Reading nanobody mutants against a ribosomal protein L7/L12 domain

The target is a ribosomal protein L7/L12 C-terminal domain-containing protein from Actinomycetes.

Target sequence: MFGKRQLNARIAALESRNRALEGLVEDLARRAGLDDAELRRARQEALPQIPEVCQRLIAEDRVIEAIKAYRVHTGAGLVEAKNAVDEHRAARG

Starting nanobody, numbered sequentially along the chain: QVQLVETGGGLVQPGGSLRLSCTASGFTSNYKLMTWYRQAPGKQRELVAVILVDENETNYTDSVRGRFTISRDNTKNMVYLQMNSLKPEDTAVYYCNVDFNDSWGQGTQVTVSS

The two are predicted to dock like this:
Amino acid sequence: MFGKRQLNARIAALESRNRALEGLVEDLARRAGLDDAELRRARQEALPQIPEVCQRLIAEDRVIEAIKAYRVHTGAGLVEAKNAVDEHRAARG
Amino acid sequence: QVQLVETGGGLVQPGGSLRLSCTASGFTSNYKLMTWYRQAPGKQRELVAVILVDENETNYTDSVRGRFTISRDNTKNMVYLQMNSLKPEDTAVYYCNVDFNDSWGQGTQVTVSS
């Protein structure tokens, strides 16, 4: 049983580890010769960052609906939703 | 196909204000999403403000929240960005867009310098 302080410390540690792993991924991609677009595509395939319903809506060119679905599914604000949908569209491009 | 014309940029001192205007013209005038982006030299274009029309909802990136206000006038196909308390880091070319139109206007330069 963890108290609030201990839970927050574990979250911070996990966030720090995630940042380190992302840095390692970027370094390895650079060594492998991937440009930013290629790395973005690889991340999308390995770790999809957008709900399946949003992916289907984007494929049907129903982009406004995808933004709305993203917000409902994730609780994100409008700027985050717009950016996530744009990023997915660019990767599929 | 949409044509976008941004105006209202200029040189302003830190703490000053500017109001940007955007005219969107095309086949339809019933746009559902209206946006402002900015691009500083050597950086990627970033979204700074958005309106989702049918929900009358606005949102902003954290760096401009509380200082910038996006608004619209559908009868004139206009989008505005009121920028207050300007900082040197707000220096960029500002672009508007509507819905998911793939083309961009020329943008309007905003320079905040003492």
């Amino acid at each position: 049983m963890f108290g609030k302080r201990q839970l927050n410390a574990r979250i911070a540690a996990l966030e720090s580890r995630n940042r380190a792993l992302e840095g390692l991924v970027e370094d390895l991609a650079r060594r492998a010769g991937l440009d930013d677009a290629e790395l973005r595509r690889a991340r999308q395939e390995a770790l999809p960052q957008i709900p399946e319903v949003c992916q289907r809506l984007i494929a049907e060119d129903r982009v406004i609906e995808a933004i709305k679905a993203y917000r409902v599914h994730t609780g994100a604000g409008l700027v985050e939703a717009k950016n996530a949908v744009d990023e997915h569209r660019a990767a599929r491009g | 196909q949409v044509q976008l014309v941004e105006t209202g940029g200029g040189l302003v001192q830190p703490g000053g204000s500017l109001r940007l205007s955007c005219t969107a013209s095309g086949f339809t005038s019933n746009y559902k999403l209206m946006t402002w982006y900015r691009q500083a030299p050597g950086k990627q274009r970033e979204l700074v403000a958005v309106i989702l029309v049918d929900e009358n909802e606005t949102n902003y990136t954290d760096s401009v929240r509380g200082r910038f206000t996006i608004s619209r006038d559908n009868t004139k196909n206009m989008v505005y960005l009121q920028m207050n308390s300007l900082k040197p880091e707000d220096t960029a070319v500002y672009y508007c867009n509507v819905d998911f139109n793939d083309s961009w206007g020329q943008g309007t330069q905003v320079t905040v310098s003492s």

Every structure and binding verdict here is a prediction drawn from a modeled interface, not a measurement.

Problem: The first mutant combines L52S, E55K and E57Y in the binder's CDR2 loop. Leu52 rests against the target's Lys68 and Leu78, both glutamates form salt bridges with its Arg71, and Glu57 also touches Leu78. Is this a stronger or weaker binder than the parent sequence, here the starting nanobody?

Solution: A much weaker one, by prediction, with no reliable binding pose. Removing both acids and placing a lysine near Arg71 probably spoils the charge match, though the swaps cannot be judged separately.

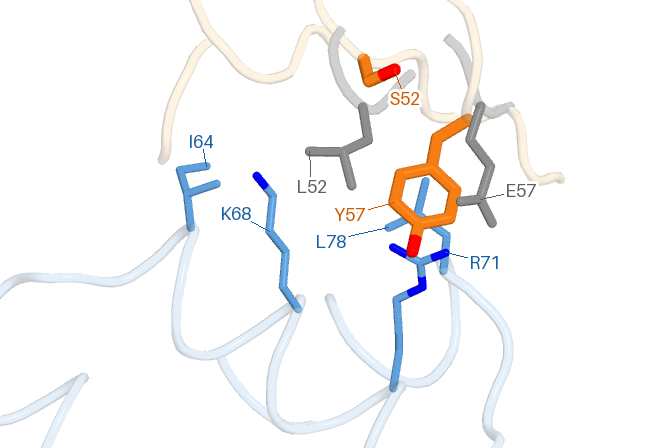
E57Y and L52S are overlaid on the parent's pose near the target's Lys68, Arg71 and Leu78, with old side chains gray, new ones orange and target residues blue. Here and below, any dashes link polar atoms that lie close in one sampled model; the description keeps to bonds found in a majority of the models.

Problem: The binder's Asn59, also in CDR2, lies against the target's Leu78 and Val79. Is there any binding benefit from N59D?

Solution: Yes, a predicted benefit, and this mutant becomes the parent sequence. Asp59 adds contact with the target's Gly77 and hydrogen bonds to the backbone of Leu78 and Val79. These two begin a helix, where exposed backbone NH groups and a partial positive charge likely welcome a carboxylate. The gain comes although the binder's Tyr37 loses a hydrogen bond to Asp86 and its Glu57 leaves Leu78.

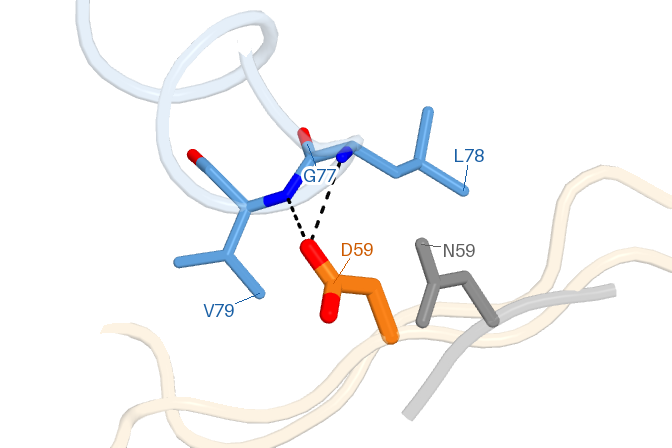
N59D is shown beside the target's Gly77, Leu78 and Val79.

Problem: The binder's Leu33, in CDR1, touches the target's Ile64 and Lys82. Its Leu52 now meets Ile64, Lys68 and Leu78, and its Glu57 pairs with Arg71. What is the expected affinity change for L33V, L52I and E57L together?

Solution: A large predicted decrease. Val33 keeps only Ile64, while Ile52 and Leu57 touch only Leu78. Neither of the binder's salt bridges to Arg71 survives, so lost charge pairing and thinner packing may both contribute.

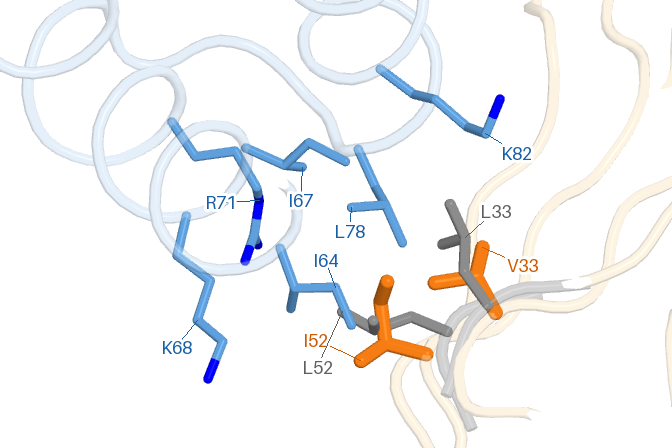
L52I and L33V are shown near the target's Ile64, Leu78 and Lys82.

Problem: The binder's Asp59 hydrogen bonds to the target's backbone at Leu78 and Val79. How would you describe the impact of D59L on binding?

Solution: Strongly negative, most likely, and the model finds no convincing pose. Leucine is close to aspartate in shape but cannot accept hydrogen bonds, which presumably leaves that backbone unsatisfied.

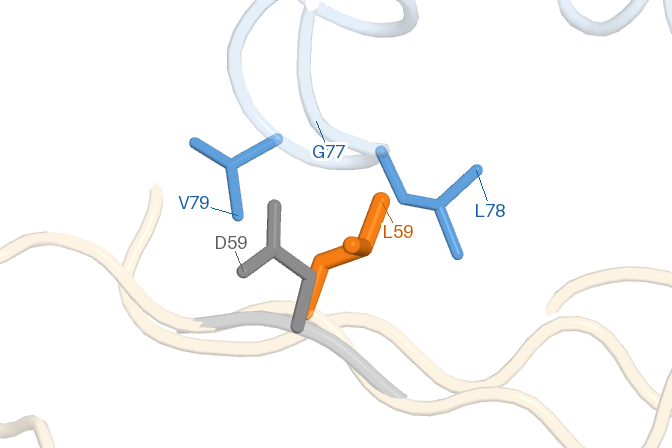
D59L is overlaid on the parent's pose by the target's Gly77, Leu78 and Val79.

Problem: The binder's Asp54 pairs with the target's Lys68, its Glu55 with Lys68 and Arg71, and its Asp59 with the helix start. Do D54Q, E55F and D59V together make a stronger or weaker binder?

Solution: A far weaker one in the model, without a dependable pose. Three negative charges vanish opposite a positive surface, a plausible cause even if no single swap can be blamed.

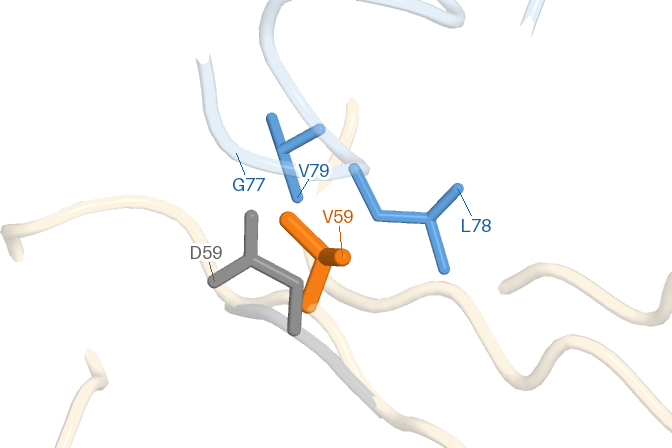
D59V is overlaid on the parent's pose by the target's Gly77, Leu78 and Val79.

Problem: D59S puts a small hydroxyl where the binder's aspartate meets the target's Gly77, Leu78 and Val79. Does binding benefit?

Solution: No, it is a serious predicted liability. Ser59 still bonds to the backbone of Leu78 and Val79, but packs only against Leu78, and the binder's Glu55 lets go of Arg71. Neutral hydrogen bonds seem a poor substitute for charged ones here.

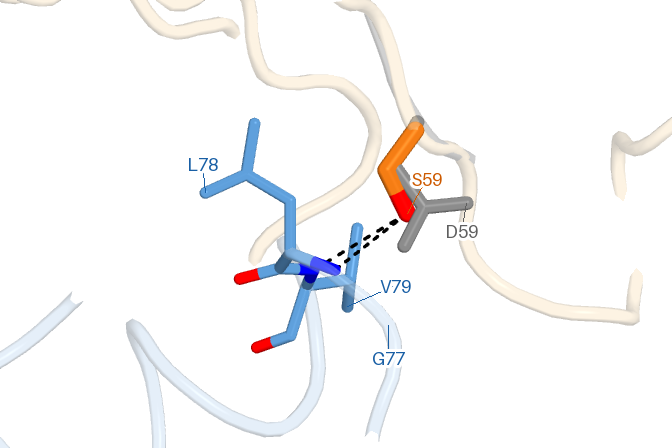
D59S is shown beside the target's Gly77, Leu78 and Val79.

Problem: The binder's Val50 (CDR2) and Asp59 both contact the target's Leu78 and Val79, with Leu52 also on Leu78. What affinity change is expected from V50L, L52W and D59M?

Solution: A steep computed decrease, with no trustworthy pose. Three larger side chains may crowd Leu78, but losing Asp59 could be enough by itself.

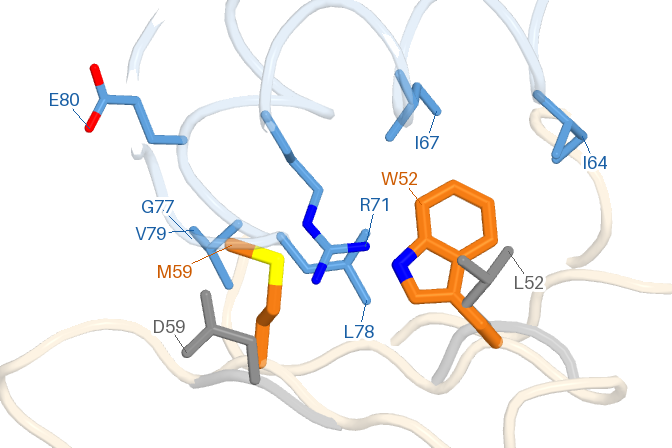
L52W and D59M are overlaid on the parent's pose near the target's Ile64, Leu78 and Val79.

Problem: The binder's Phe100, in CDR3, sits against the target's Val63, Ile64, Ile67 and Arg89, while Val50 and Leu52 flank the target's Leu78. How do V50I, L52F and F100Y together affect binding?

Solution: Negatively, most likely. Ile50 trades Val79 for Lys82, Phe52 adds Ile67, and Tyr100 hydrogen bonds to Asp86 while leaving Arg89. Elsewhere, the binder's Leu47, Glu55 and Asp59 lose Asn83, Arg71 and Gly77 respectively. The added bulk may shift the whole fit.

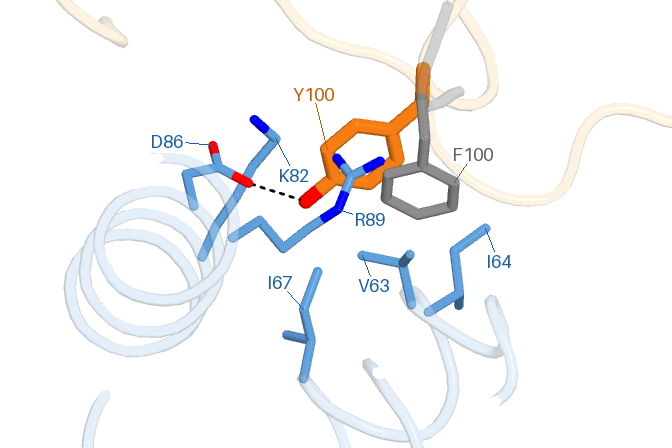
F100Y is shown among the target's Val63, Ile64, Ile67 and Asp86.

Problem: D59Q offers a longer, neutral amide to the target backbone that the binder's Asp59 holds. Stronger binder or weaker?

Solution: Much weaker, the model predicts. Gln59 keeps the same partners and backbone hydrogen bonds, so its contacts do not explain the drop. Since asparagine and serine also trail aspartate, the missing charge is the likeliest reason.

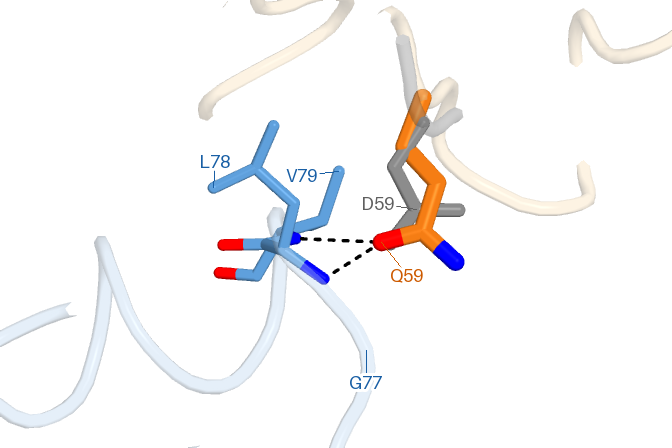
D59Q is shown beside the target's Gly77, Leu78 and Val79.

Problem: The binder's Leu33, Val50 and Leu52 together cover the target's Ile64, Lys68, Leu78, Val79 and Lys82. Is there any benefit from L33R, V50N and L52R?

Solution: None. The set is a heavy predicted liability and yields no credible pose. It probably strips away hydrophobic packing while pushing arginines toward the target's lysines.

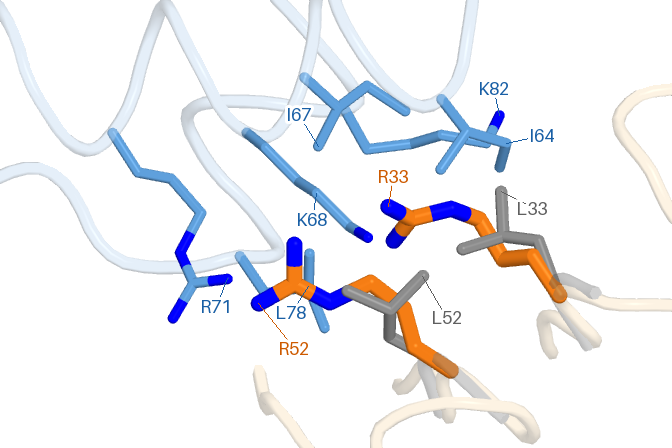
L52R and L33R are overlaid on the parent's pose near the target's Ile64, Lys68 and Lys82.

Problem: The binder's Asn56, in CDR2, makes no lasting contact with the target. What is the expected affinity change for N56G?

Solution: None to speak of in the prediction, so the parent sequence stays. Gly56 also makes no lasting contact. The binder's Leu52 leaves Lys68 and its Glu55 leaves Arg71, which suggests that both contacts are dispensable.

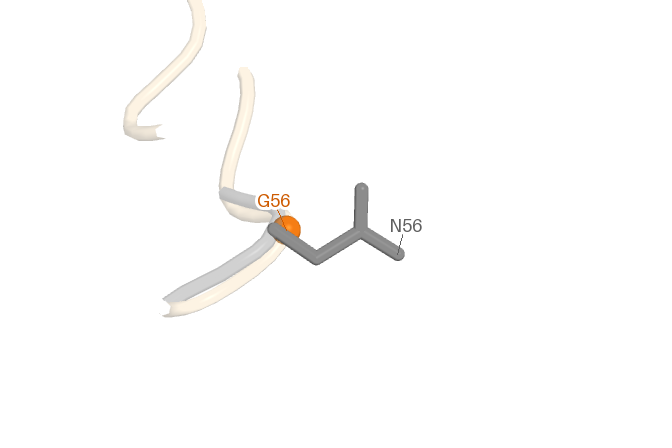
N56G is shown with no target residue near enough to draw.

Problem: D59F sets an aromatic ring where the binder's aspartate bonds to the target's Leu78 and Val79. What is the impact on binding?

Solution: Very negative, most likely, and no pose can be trusted. The bulky ring has no acceptor to offer the backbone NH groups, which probably accounts for it.

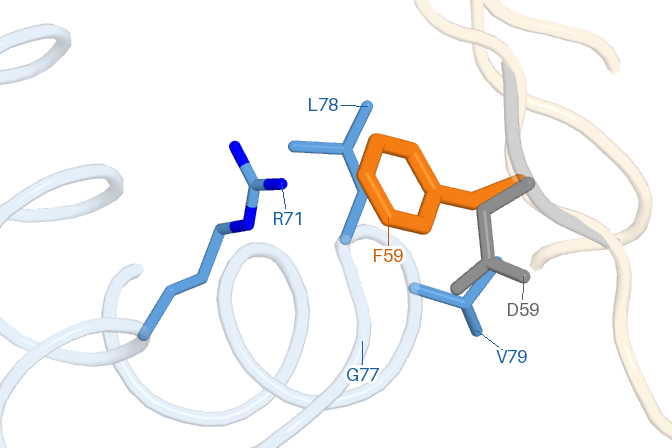
D59F is overlaid on the parent's pose by the target's Gly77, Leu78 and Val79.

Problem: The binder's Leu33 lies between the target's Ile64 and Lys82. Does L33M give a stronger binder or a weaker one?

Solution: Neither; it is predicted to bind equivalently and is not kept. Met33 retains Lys82 but loses Ile64, and the binder's Thr35 settles against Lys82. A flexible hydrophobic chain apparently serves about as well as leucine.

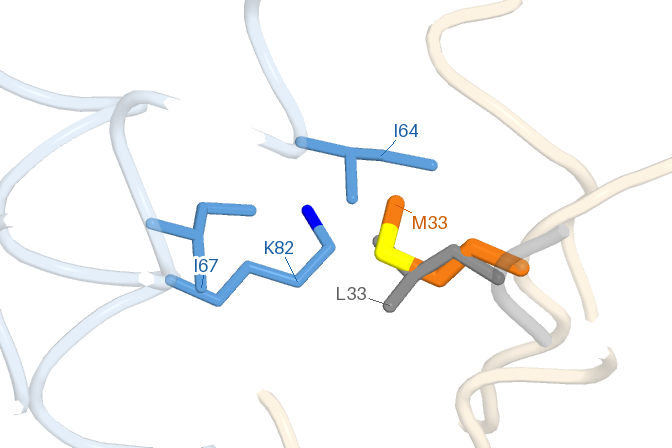
L33M is shown near the target's Ile64, Ile67 and Lys82.

Problem: The binder's Ile51 (CDR2) only grazes the target's Leu78, its Asp59 caps the helix, and its Phe100 covers Val63, Ile64 and Ile67. Any benefit from I51L, D59S and F100N?

Solution: None, and the predicted cost is large. Leu51 has no stable contact, and Ser59 hydrogen bonds only to Val79. Asn100 abandons the hydrophobic patch for hydrogen bonds to Lys82 and Asp86. D59S is already very costly alone, so the other swaps are hard to judge.

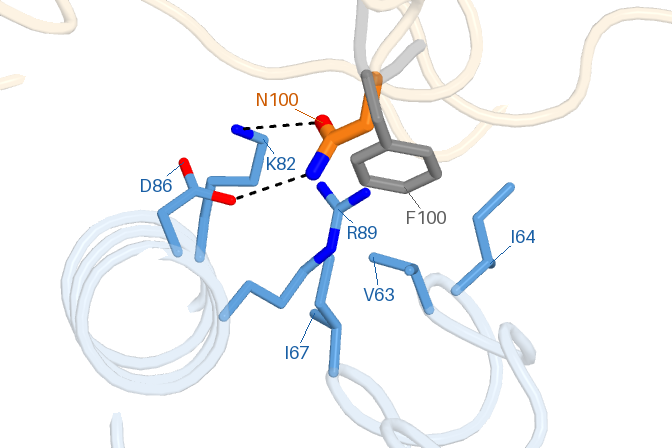
F100N is shown among the target's Val63, Ile64, Lys82 and Asp86.

Problem: The binder's Leu33 touches the target's Ile64 and Lys82, while its Leu52 and Asp54 both meet Lys68. What affinity change should follow L33K, L52I and D54H?

Solution: A sharp predicted decrease, with no well-defined pose. Adding a lysine near Lys82 and removing an acid near Lys68 both plausibly worsen the charge match.

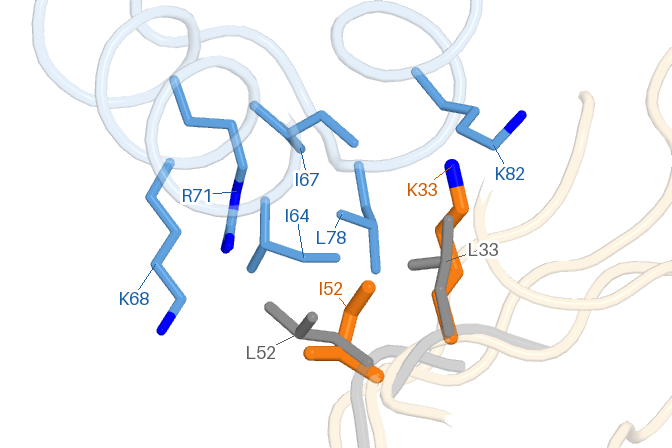
L52I and L33K are overlaid on the parent's pose near the target's Ile64, Lys68 and Lys82.

Problem: The binder's Thr35, in CDR1, just brushes the target's Lys82. Its Asp54 pairs with Lys68, and its Phe100 covers the patch around Ile64. How would you describe the impact of T35Q, D54W and F100Y?

Solution: Negligible, most likely, and the parent sequence is unchanged. Gln35 hydrogen bonds to Lys82, Trp54 has no regular partner, and Tyr100 keeps the patch while bonding to Asp86. The new bonds may offset the lost salt bridge.

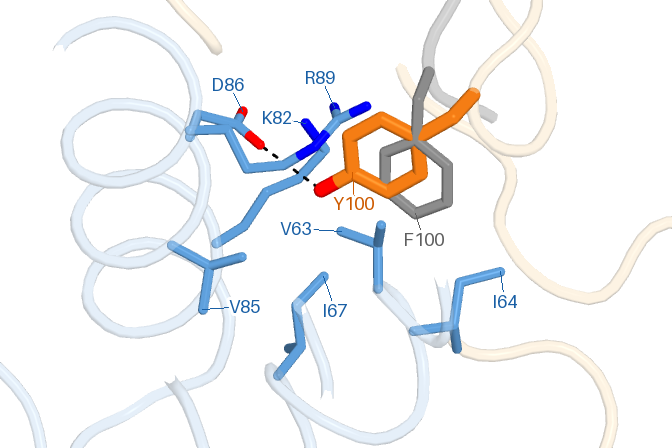
F100Y is shown among the target's Val63, Ile64, Asp86 and Arg89.

Problem: D59H puts a polar ring in place of the binder's aspartate at the target's Leu78 and Val79 backbone. Is the mutant stronger or weaker?

Solution: Far weaker by prediction, with no secure pose. Histidine can hydrogen bond, but it is larger and lacks the negative charge this site appears to prefer.

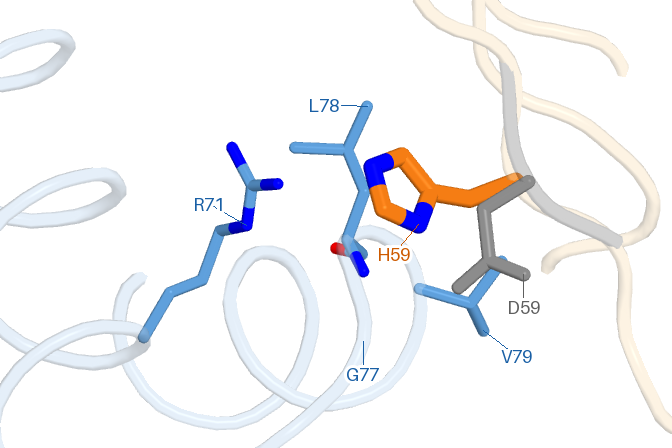
D59H is overlaid on the parent's pose by the target's Gly77, Leu78 and Val79.

Problem: The binder's Phe100 touches the target's Val63, Ile64, Ile67 and Arg89. Is there any binding benefit from F100L?

Solution: No benefit and no harm are predicted, and the swap is set aside. Leu100 reaches only Val63, and the binder's Glu55 loses Lys68. The contacts do not explain this tolerance, but an aromatic ring seems optional.

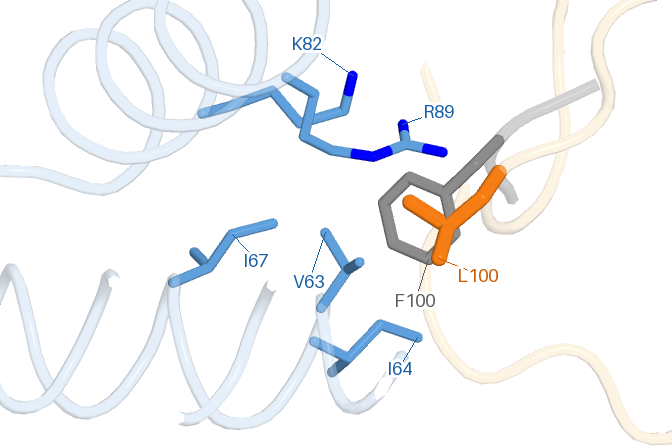
F100L is shown near the target's Val63, Ile64 and Ile67.

Problem: The binder's Thr35 is at the edge of the target's Lys82, its Glu55 pairs with Lys68 and Arg71, and its Phe100 lies on the Ile64 patch. What is the expected affinity change for T35D, E55D and F100W?

Solution: A predicted increase, and this mutant becomes the parent sequence. Asp35 forms a salt bridge with Lys82, and Asp55 keeps only Lys68. Trp100 packs against Val63, Ile64, Ile67 and Lys82 and hydrogen bonds to Asp86. The new charge pair and the larger, hydrogen-bonding ring are both plausible contributors, but neither is tested alone.

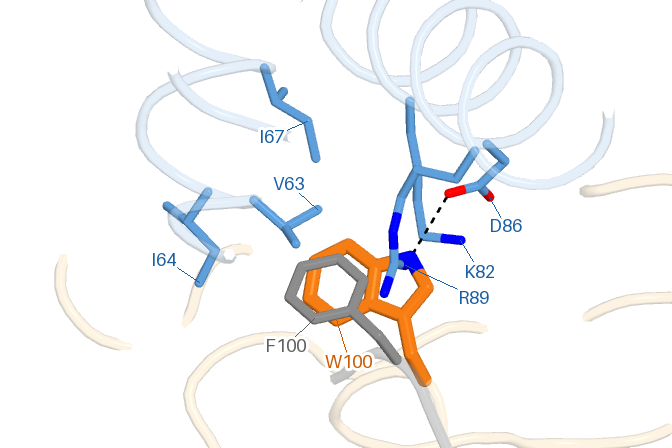
F100W is shown among the target's Val63, Ile64, Ile67, Lys82 and Asp86.

The best design overall carries T35D, E55D, N59D and F100W. It has a confidently modeled interface and is predicted to bind far better than the starting nanobody.

Final sequence: QVQLVETGGGLVQPGGSLRLSCTASGFTSNYKLMDWYRQAPGKQRELVAVILVDDNETDYTDSVRGRFTISRDNTKNMVYLQMNSLKPEDTAVYYCNVDWNDSWGQGTQVTVSS

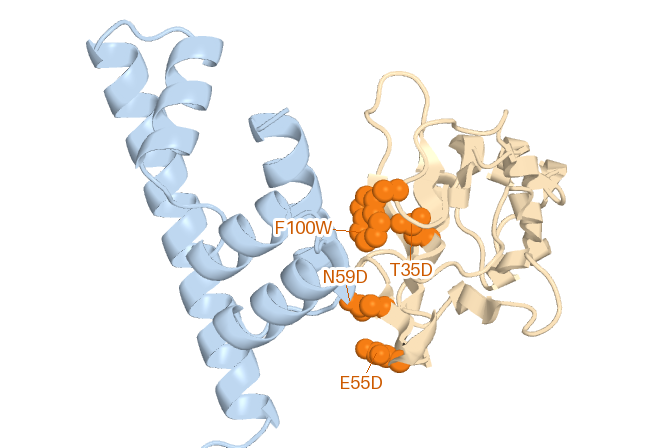
The whole final complex is shown with the target pale blue, the binder pale orange and side chains that differ from the start as orange spheres.

The predictions favor a binder that surrounds hydrophobic contacts with acids. The clearest preference is aspartate at binder position 59, facing the backbone of the target's Leu78 and Val79. Every other residue tried there fares worse, even those that keep the hydrogen bonds. In the best design, the binder's Asp35, Asp55 and Glu57 also pair with the target's Lys82, Lys68 and Arg71 respectively, and the framework residue Tyr37 hydrogen bonds to Lys82.

For packing, the predictions favor moderately sized hydrophobic side chains at binder positions 33, 50 and 52, which work with the framework's Leu47 to cover the target's Ile64, Leu78, Val79 and Lys82. Position 100 suits a hydrophobic residue, with tryptophan able to span the target's Val63, Ile64 and Ile67 and reach Asp86. Position 56 tolerates glycine. The changes to avoid are replacing Asp59 and, on the evidence of combined swaps, adding positive charge at 33, 52 or 55, removing the acids facing Arg71, or enlarging 50 and 52 together.